# Minibinder variants against a Dermacoccaceae cyclic nucleotide-binding domain-containing protein

The starting design is a 64-residue, three-helix minibinder set against a mostly helical surface of its target, a cyclic nucleotide-binding domain-containing protein from Dermacoccaceae. All structures and binding effects here are computed, not measured.

Target sequence: MSSAQLKQILAGIDLFTGLSPAAIAQIAESGSNFRSGPGSNVITEGSKDSGLRVVLQGSANVVVGGEDRGQIGVGDYVGELSMIDGAPRSATITAGPEGVETFALSPMAFMPLVRNDGDIAAALLKTLVARLRKVEAAQK

Starting binder: MSSLASKLENERIVKKVLKLVKKAEKAKTKEERRYYLRQIKREVRKLDLEKARKEVLEELDQLN

Folding the sequences together gives this model.
Amino acid sequence: MSSAQLKQILAGIDLFTGLSPAAIAQIAESGSNFRSGPGSNVITEGSKDSGLRVVLQGSANVVVGGEDRGQIGVGDYVGELSMIDGAPRSATITAGPEGVETFALSPMAFMPLVRNDGDIAAALLKTLVARLRKVEAAQK
Amino acid sequence: MSSLASKLENERIVKKVLKLVKKAEKAKTKEERRYYLRQIKREVRKLDLEKARKEVLEELDQLN
């Protein structure tokens, strides 16, 4: 996957809404790409390899607590909150029949960007505020 | 800008805000949720990142 294609996918996910091209480039440089062959394990529920995973190419299957949650494709992601709190994986992810390529961003790689870039910190905190807004709406 | 200690405090604040948001999501009453909202605002006010602090507080102040 080219650097330009990676940045385009990252810029399109809602987690990074409003970030500048420079901030997207810093995020892209801080993570790594992985390719997983058909049917191979990408993430195991309960493991401590926390962080964000974004599908770049192909597809993957998601299982949570033994329940099939379907497939994820290009631009879908898991683990966005575990970048902050380091919580263990809450889902098992396996590569689809064509394999999957993913972008991985660990808490260790991401949190320095949050410390040093107010735009990244603001985007992340606004995602947390959006969760509060949903709670407020549900309690009417 | 801020020292390393101040940057680590800002990271601590973000982690604390996440914990408080999760508690607010589990709150059984509006009063309990408002308590956690107040705690979230207090943590955000401590951020040494002025732009982040201002923008997030504006959004939080729109919540009940």

Binder helix 1 lays Val14, Val17, Leu18 and Val21 along a hydrophobic patch formed by target Leu81, Ile84, Leu125, Leu128 and Leu132. Around it, binder Glu11, Lys22 and Glu25 form salt bridges with target Arg115, Asp85 and Arg131, respectively. Helix 2 hydrogen-bonds to target Gln139, while helix 3 and the following loop run from target Asp119 to Arg133. Each candidate is built on and compared with the baseline, the best design so far.

## 1. Asn64→Ser

Binder Asn64 ends the terminal loop and has no lasting contact with the target. In the Asn64→Ser variant, the predicted interaction is preserved. Serine finds no steady partner either, which probably explains the tolerance. The baseline stays.

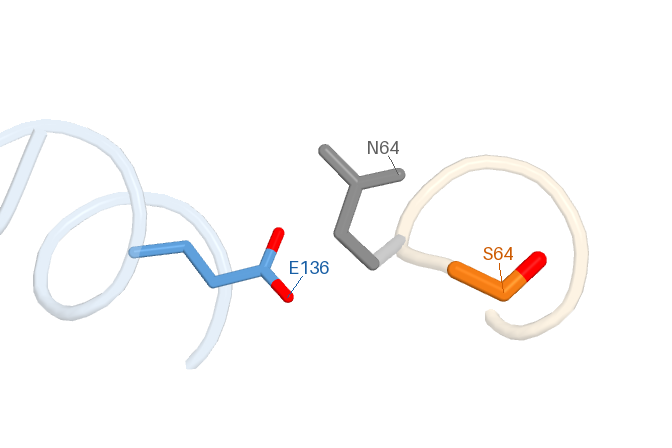
Binder Asn64→Ser near target Glu136, with the old side chain gray, the new one orange and the target blue. Dashes in these pictures mark polar contacts in a single prediction; the text counts only contacts that most of the models share.

## 2. Val17→Ala

Binder Val17, in helix 1, rests against target Leu125. The computed effect of Val17→Ala is neutral for binding. Alanine only grazes target Leu125 and Leu128, but new packing by binder Val14 may compensate. The mutation is not kept.

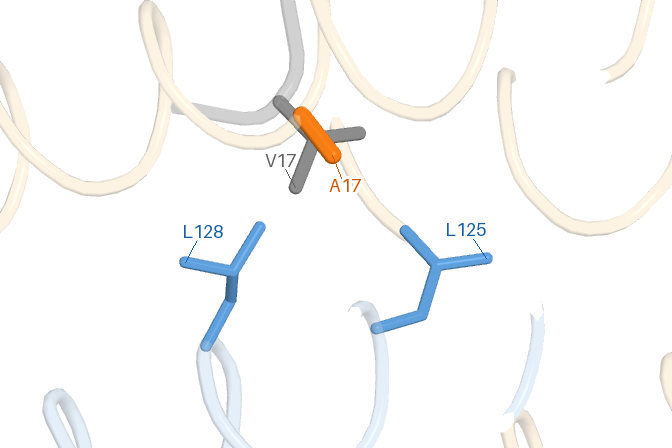
Binder Val17→Ala with target Leu125 and Leu128.

## 3. Leu18→Phe

Binder Leu18, in helix 1, sits among target Leu81, Ile84, Asp85 and Leu128. The modelled interaction between the target and the Leu18→Phe variant is essentially unaffected. The ring meets the same residues, suggesting room for either hydrophobic shape. Leucine stays.

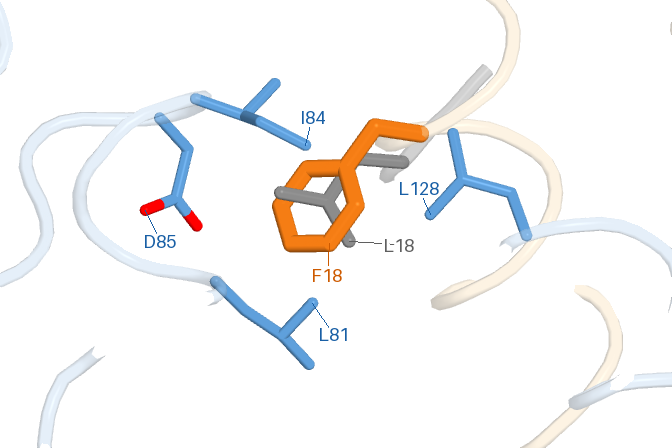
Binder Leu18→Phe with target Leu81, Ile84, Asp85 and Leu128.

## 4. Val56→Phe

Binder Val56, in helix 3, contacts target Leu125. Val56→Phe gives a binder predicted to be far looser than the baseline. Phenylalanine also reaches target Ala122 and Lys126, but its rigid ring may be too bulky for the helices to seat well. The candidate is dropped.

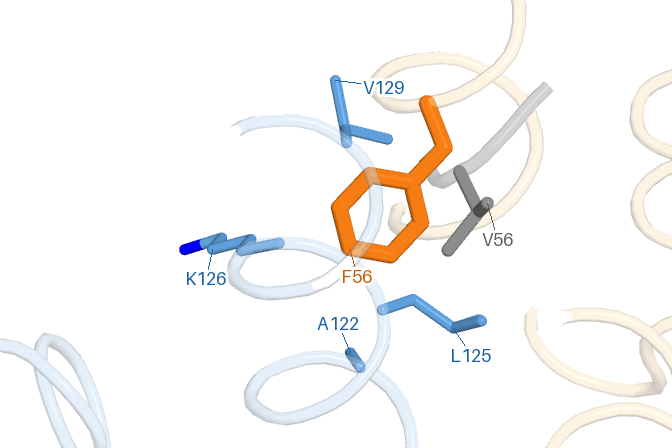
Binder Val56→Phe with target Ala122, Leu125, Lys126 and Val129.

## 5. Ala24→Met

Binder Ala24, late in helix 1, brushes target Leu132 and Val135. With Ala24→Met, the complex is expected to hold about as before. Methionine settles against target Leu132, though this extra contact seems to add little. Alanine stays.

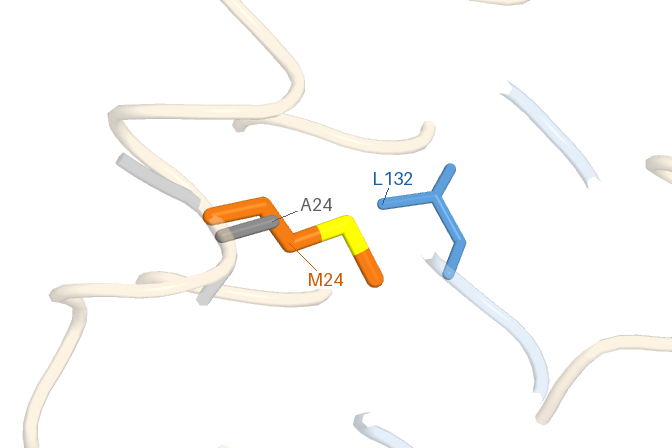
Binder Ala24→Met with target Leu132.

## 6. Ala52→Leu

Binder Ala52, in helix 3, faces target Ala122. The binder with Ala52→Leu is a much weaker predicted hit than the baseline. Leucine touches target Asp119 and Ala122, and the losses elsewhere include the salt bridge from binder Lys51 to target Asp119. The larger side chain probably crowds a close approach, and it is not kept.

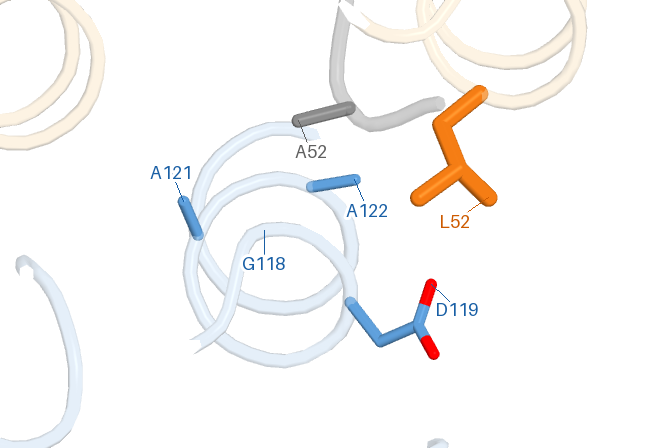
Binder Ala52→Leu with target Gly118, Asp119, Ala121 and Ala122.

## 7. Leu60→Ser

Binder Leu60, in helix 3, leans on target Val129. In the Leu60→Ser variant, the predicted interaction is weakened. Serine still meets that valine, but a small polar group likely covers it less effectively. The baseline keeps leucine.

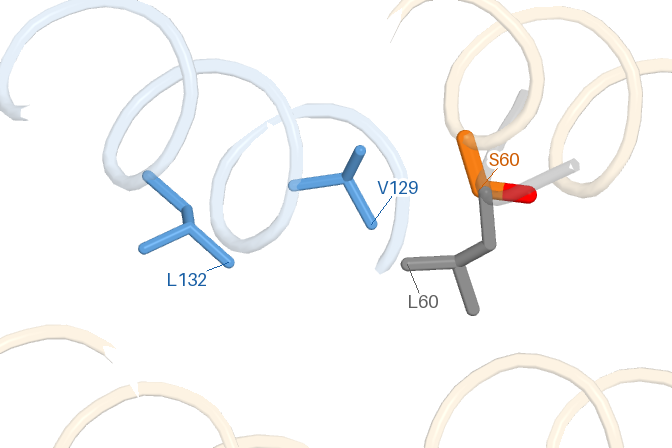
Binder Leu60→Ser with target Val129 and Leu132.

## 8. Leu63→Ser

Binder Leu63, in the terminal loop, lies against target Leu132 and Arg133. The computed effect of Leu63→Ser is strongly unfavorable for binding. Serine retains only the arginine contact, and binder Val21 also loses target Leu132. Uncovering that leucine is a plausible cause. The candidate is dropped.

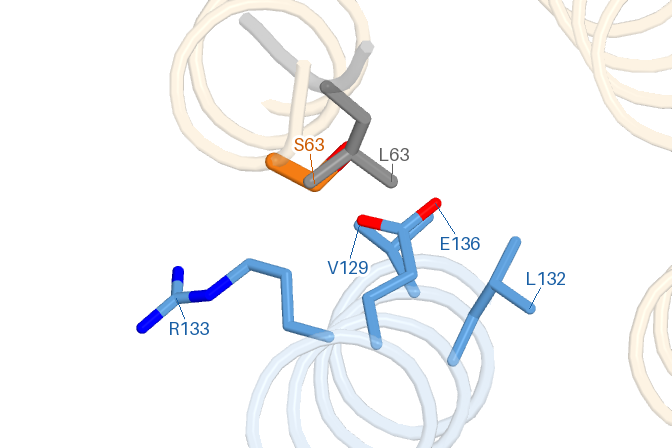
Binder Leu63→Ser with target Val129, Leu132, Arg133 and Glu136.

## 9. Val56→Ile

Binder Val56 meets target Leu125 from helix 3. The modelled interaction between the target and the Val56→Ile variant benefits. Isoleucine spans target Leu125 and Lys126, and binder Ile13 and Val14 gain packing, although polar links to target Asn116 and Asp119 lapse. One extra carbon seems to fill space that phenylalanine overfills. This candidate becomes the baseline.

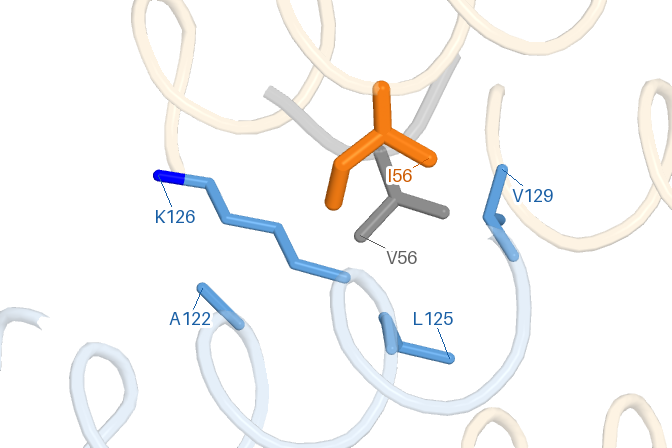
Binder Val56→Ile with target Ala122, Leu125, Lys126 and Val129.

## 10. Val14→Ile

Binder Val14, in helix 1, now touches target Ile84, Ala121, Leu124 and Leu125. Val14→Ile gives a binder predicted to be on par with the baseline. Isoleucine keeps target Ile84 and Leu125, and gains and losses elsewhere may cancel. Valine stays.

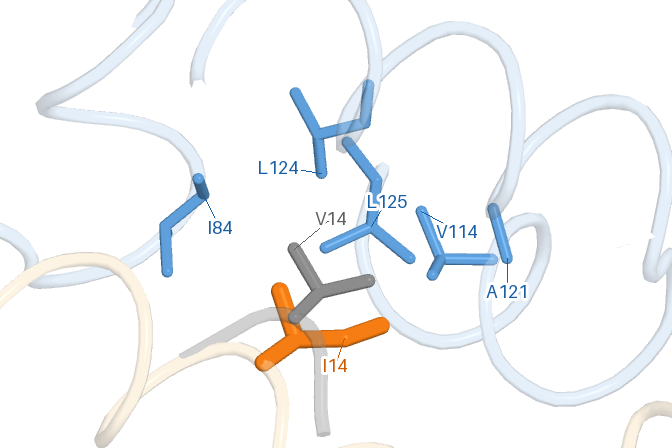
Binder Val14→Ile with target Ile84, Val114, Ala121, Leu124 and Leu125.

## 11. Leu60→Tyr

Binder Leu60, in helix 3, still covers target Val129. Owing to Leu60→Tyr, the modelled complex weakens sharply. Tyrosine hardly reaches that valine, and the salt bridge from binder Glu55 to target Lys126 disappears. Together with the serine result, this suggests a need for a medium-sized aliphatic side chain. The mutation is discarded.

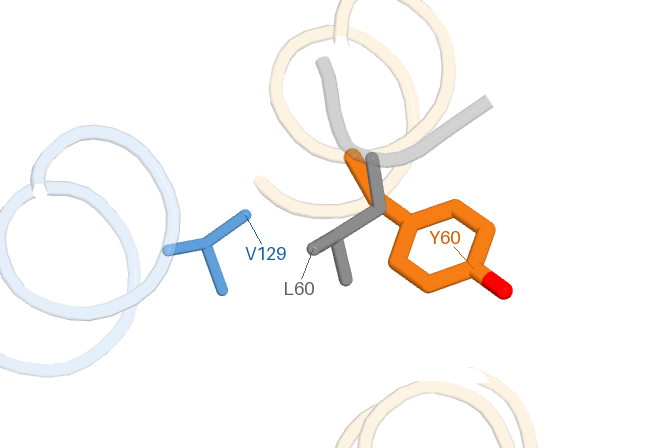
Binder Leu60→Tyr with target Val129.

## 12. Val14→Gly

Binder Val14 projects from helix 1 toward target Ile84, Ala121, Leu124 and Leu125. The binder with Val14→Gly is a far weaker predicted hit than the baseline. Glycine only skims target Ile84 and Leu128. Unlike valine or isoleucine, it probably leaves a cavity, and it may also loosen the helix. Valine stays.

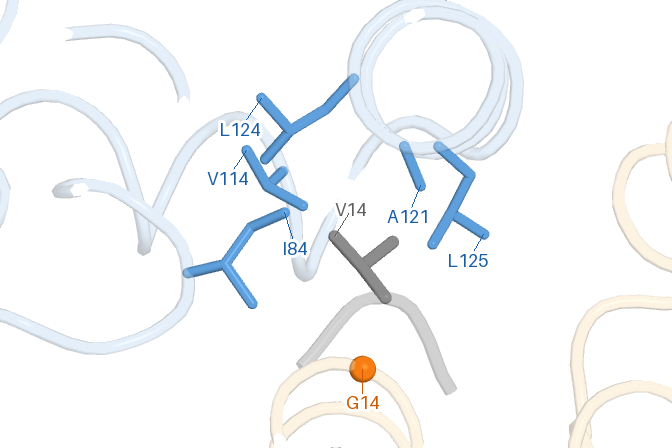
Binder Val14→Gly with target Ile84, Val114, Ala121, Leu124 and Leu125.

## 13. Leu8→Lys

Binder Leu8, in helix 1, rests on target Arg115. In the Leu8→Lys variant, the predicted interaction is preserved. Lysine makes only glancing contact with the arginine, so the leucine's packing appears dispensable. The baseline is unchanged.

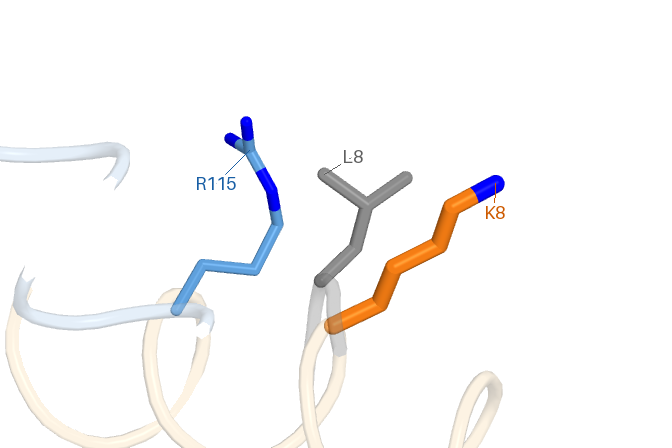
Binder Leu8→Lys with target Arg115.

## 14. Lys7→Arg

Binder Lys7, in helix 1, lies alongside target Arg115. The computed effect of Lys7→Arg is favorable for binding. Arginine has the same charge and the same partner, so the contacts do not explain the gain. The mutation joins Val56→Ile in the baseline.

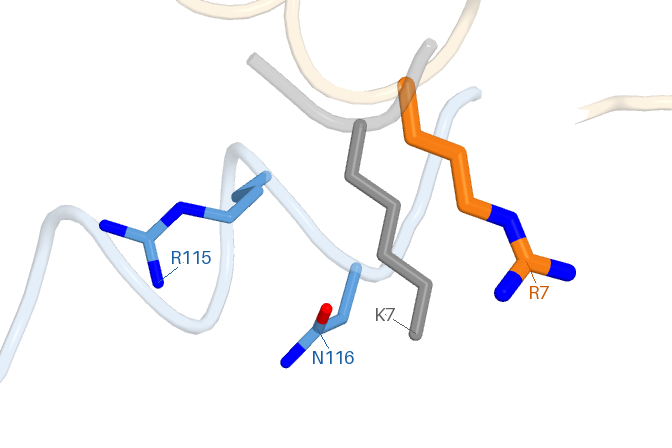
Binder Lys7→Arg with target Arg115 and Asn116.

## 15. Glu55→Asn

Binder Glu55, in helix 3, forms a salt bridge with target Lys126. The modelled interaction between the target and the Glu55→Asn variant suffers. Shorter and uncharged, asparagine holds no stable contact, making the lost charge pair the likely cause. Glutamate stays.

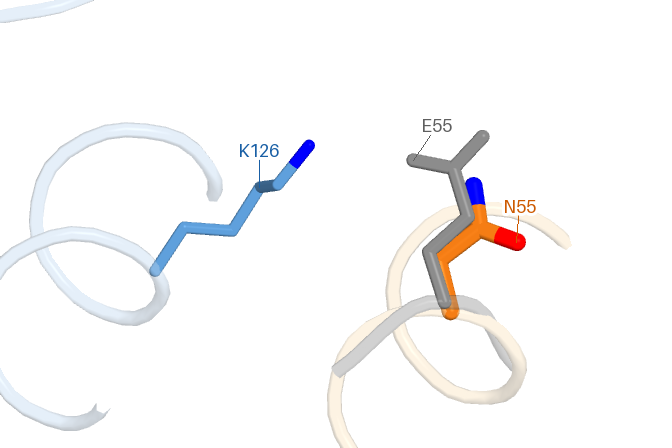
Binder Glu55→Asn with target Lys126.

## 16. Asn10→Arg

Binder Asn10, in helix 1, scarcely reaches target Ala121. Asn10→Arg gives a binder predicted to be tighter than the baseline. Arginine lies against that alanine and hydrogen-bonds to the backbone of target Arg115. Its longer reach probably outweighs some packing lost by binder Ile13 and Val14. The mutation is carried forward.

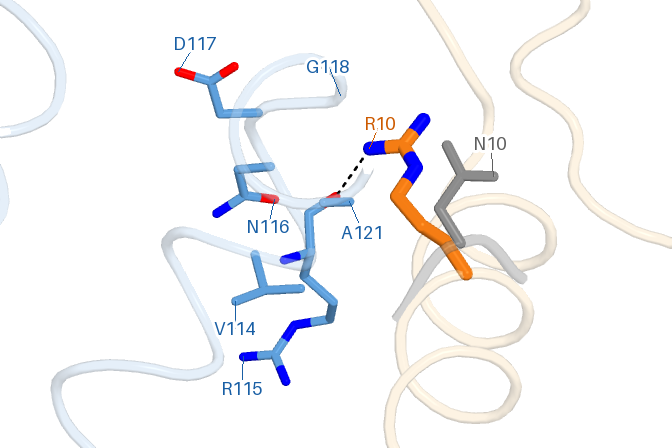
Binder Asn10→Arg with target Val114 through Gly118, and Ala121.

## Resulting design

The best design overall is Lys7→Arg/Asn10→Arg/Val56→Ile, which is predicted to bind far better than the start.

Final binder: MSSLASRLERERIVKKVLKLVKKAEKAKTKEERRYYLRQIKREVRKLDLEKARKEILEELDQLN

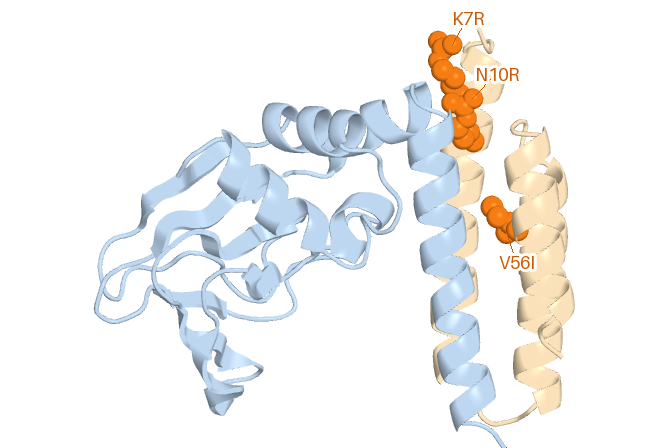
The whole final complex, with the target pale blue, the binder pale orange and the Lys7→Arg/Asn10→Arg/Val56→Ile side chains as orange spheres.

## What this target wants from a binder

The predictions favor closely fitted hydrophobic side chains over target Ile84 and the stretch from Ala122 to Leu132. On the binder, that means valine or isoleucine at 14, a small alanine at 52, isoleucine at 56, and leucine at 60 and 63. Position 18 accepts leucine or phenylalanine, and positions 8, 17, 24 and 64 tolerate the substitutions tried.

Around this core, the predictions favor long charged side chains: arginine at binder positions 7 and 10, near target Arg115 and Asn116, and glutamate at 55, opposite target Lys126.

They argue against stripping the binder's core with glycine at 14 or serine at 60 or 63, and against trading the charge at 55 for asparagine. Excess bulk is also costly in the models, as with leucine at 52, phenylalanine at 56 or tyrosine at 60. Here, how well a side chain fits appears to matter more than how many residues it touches.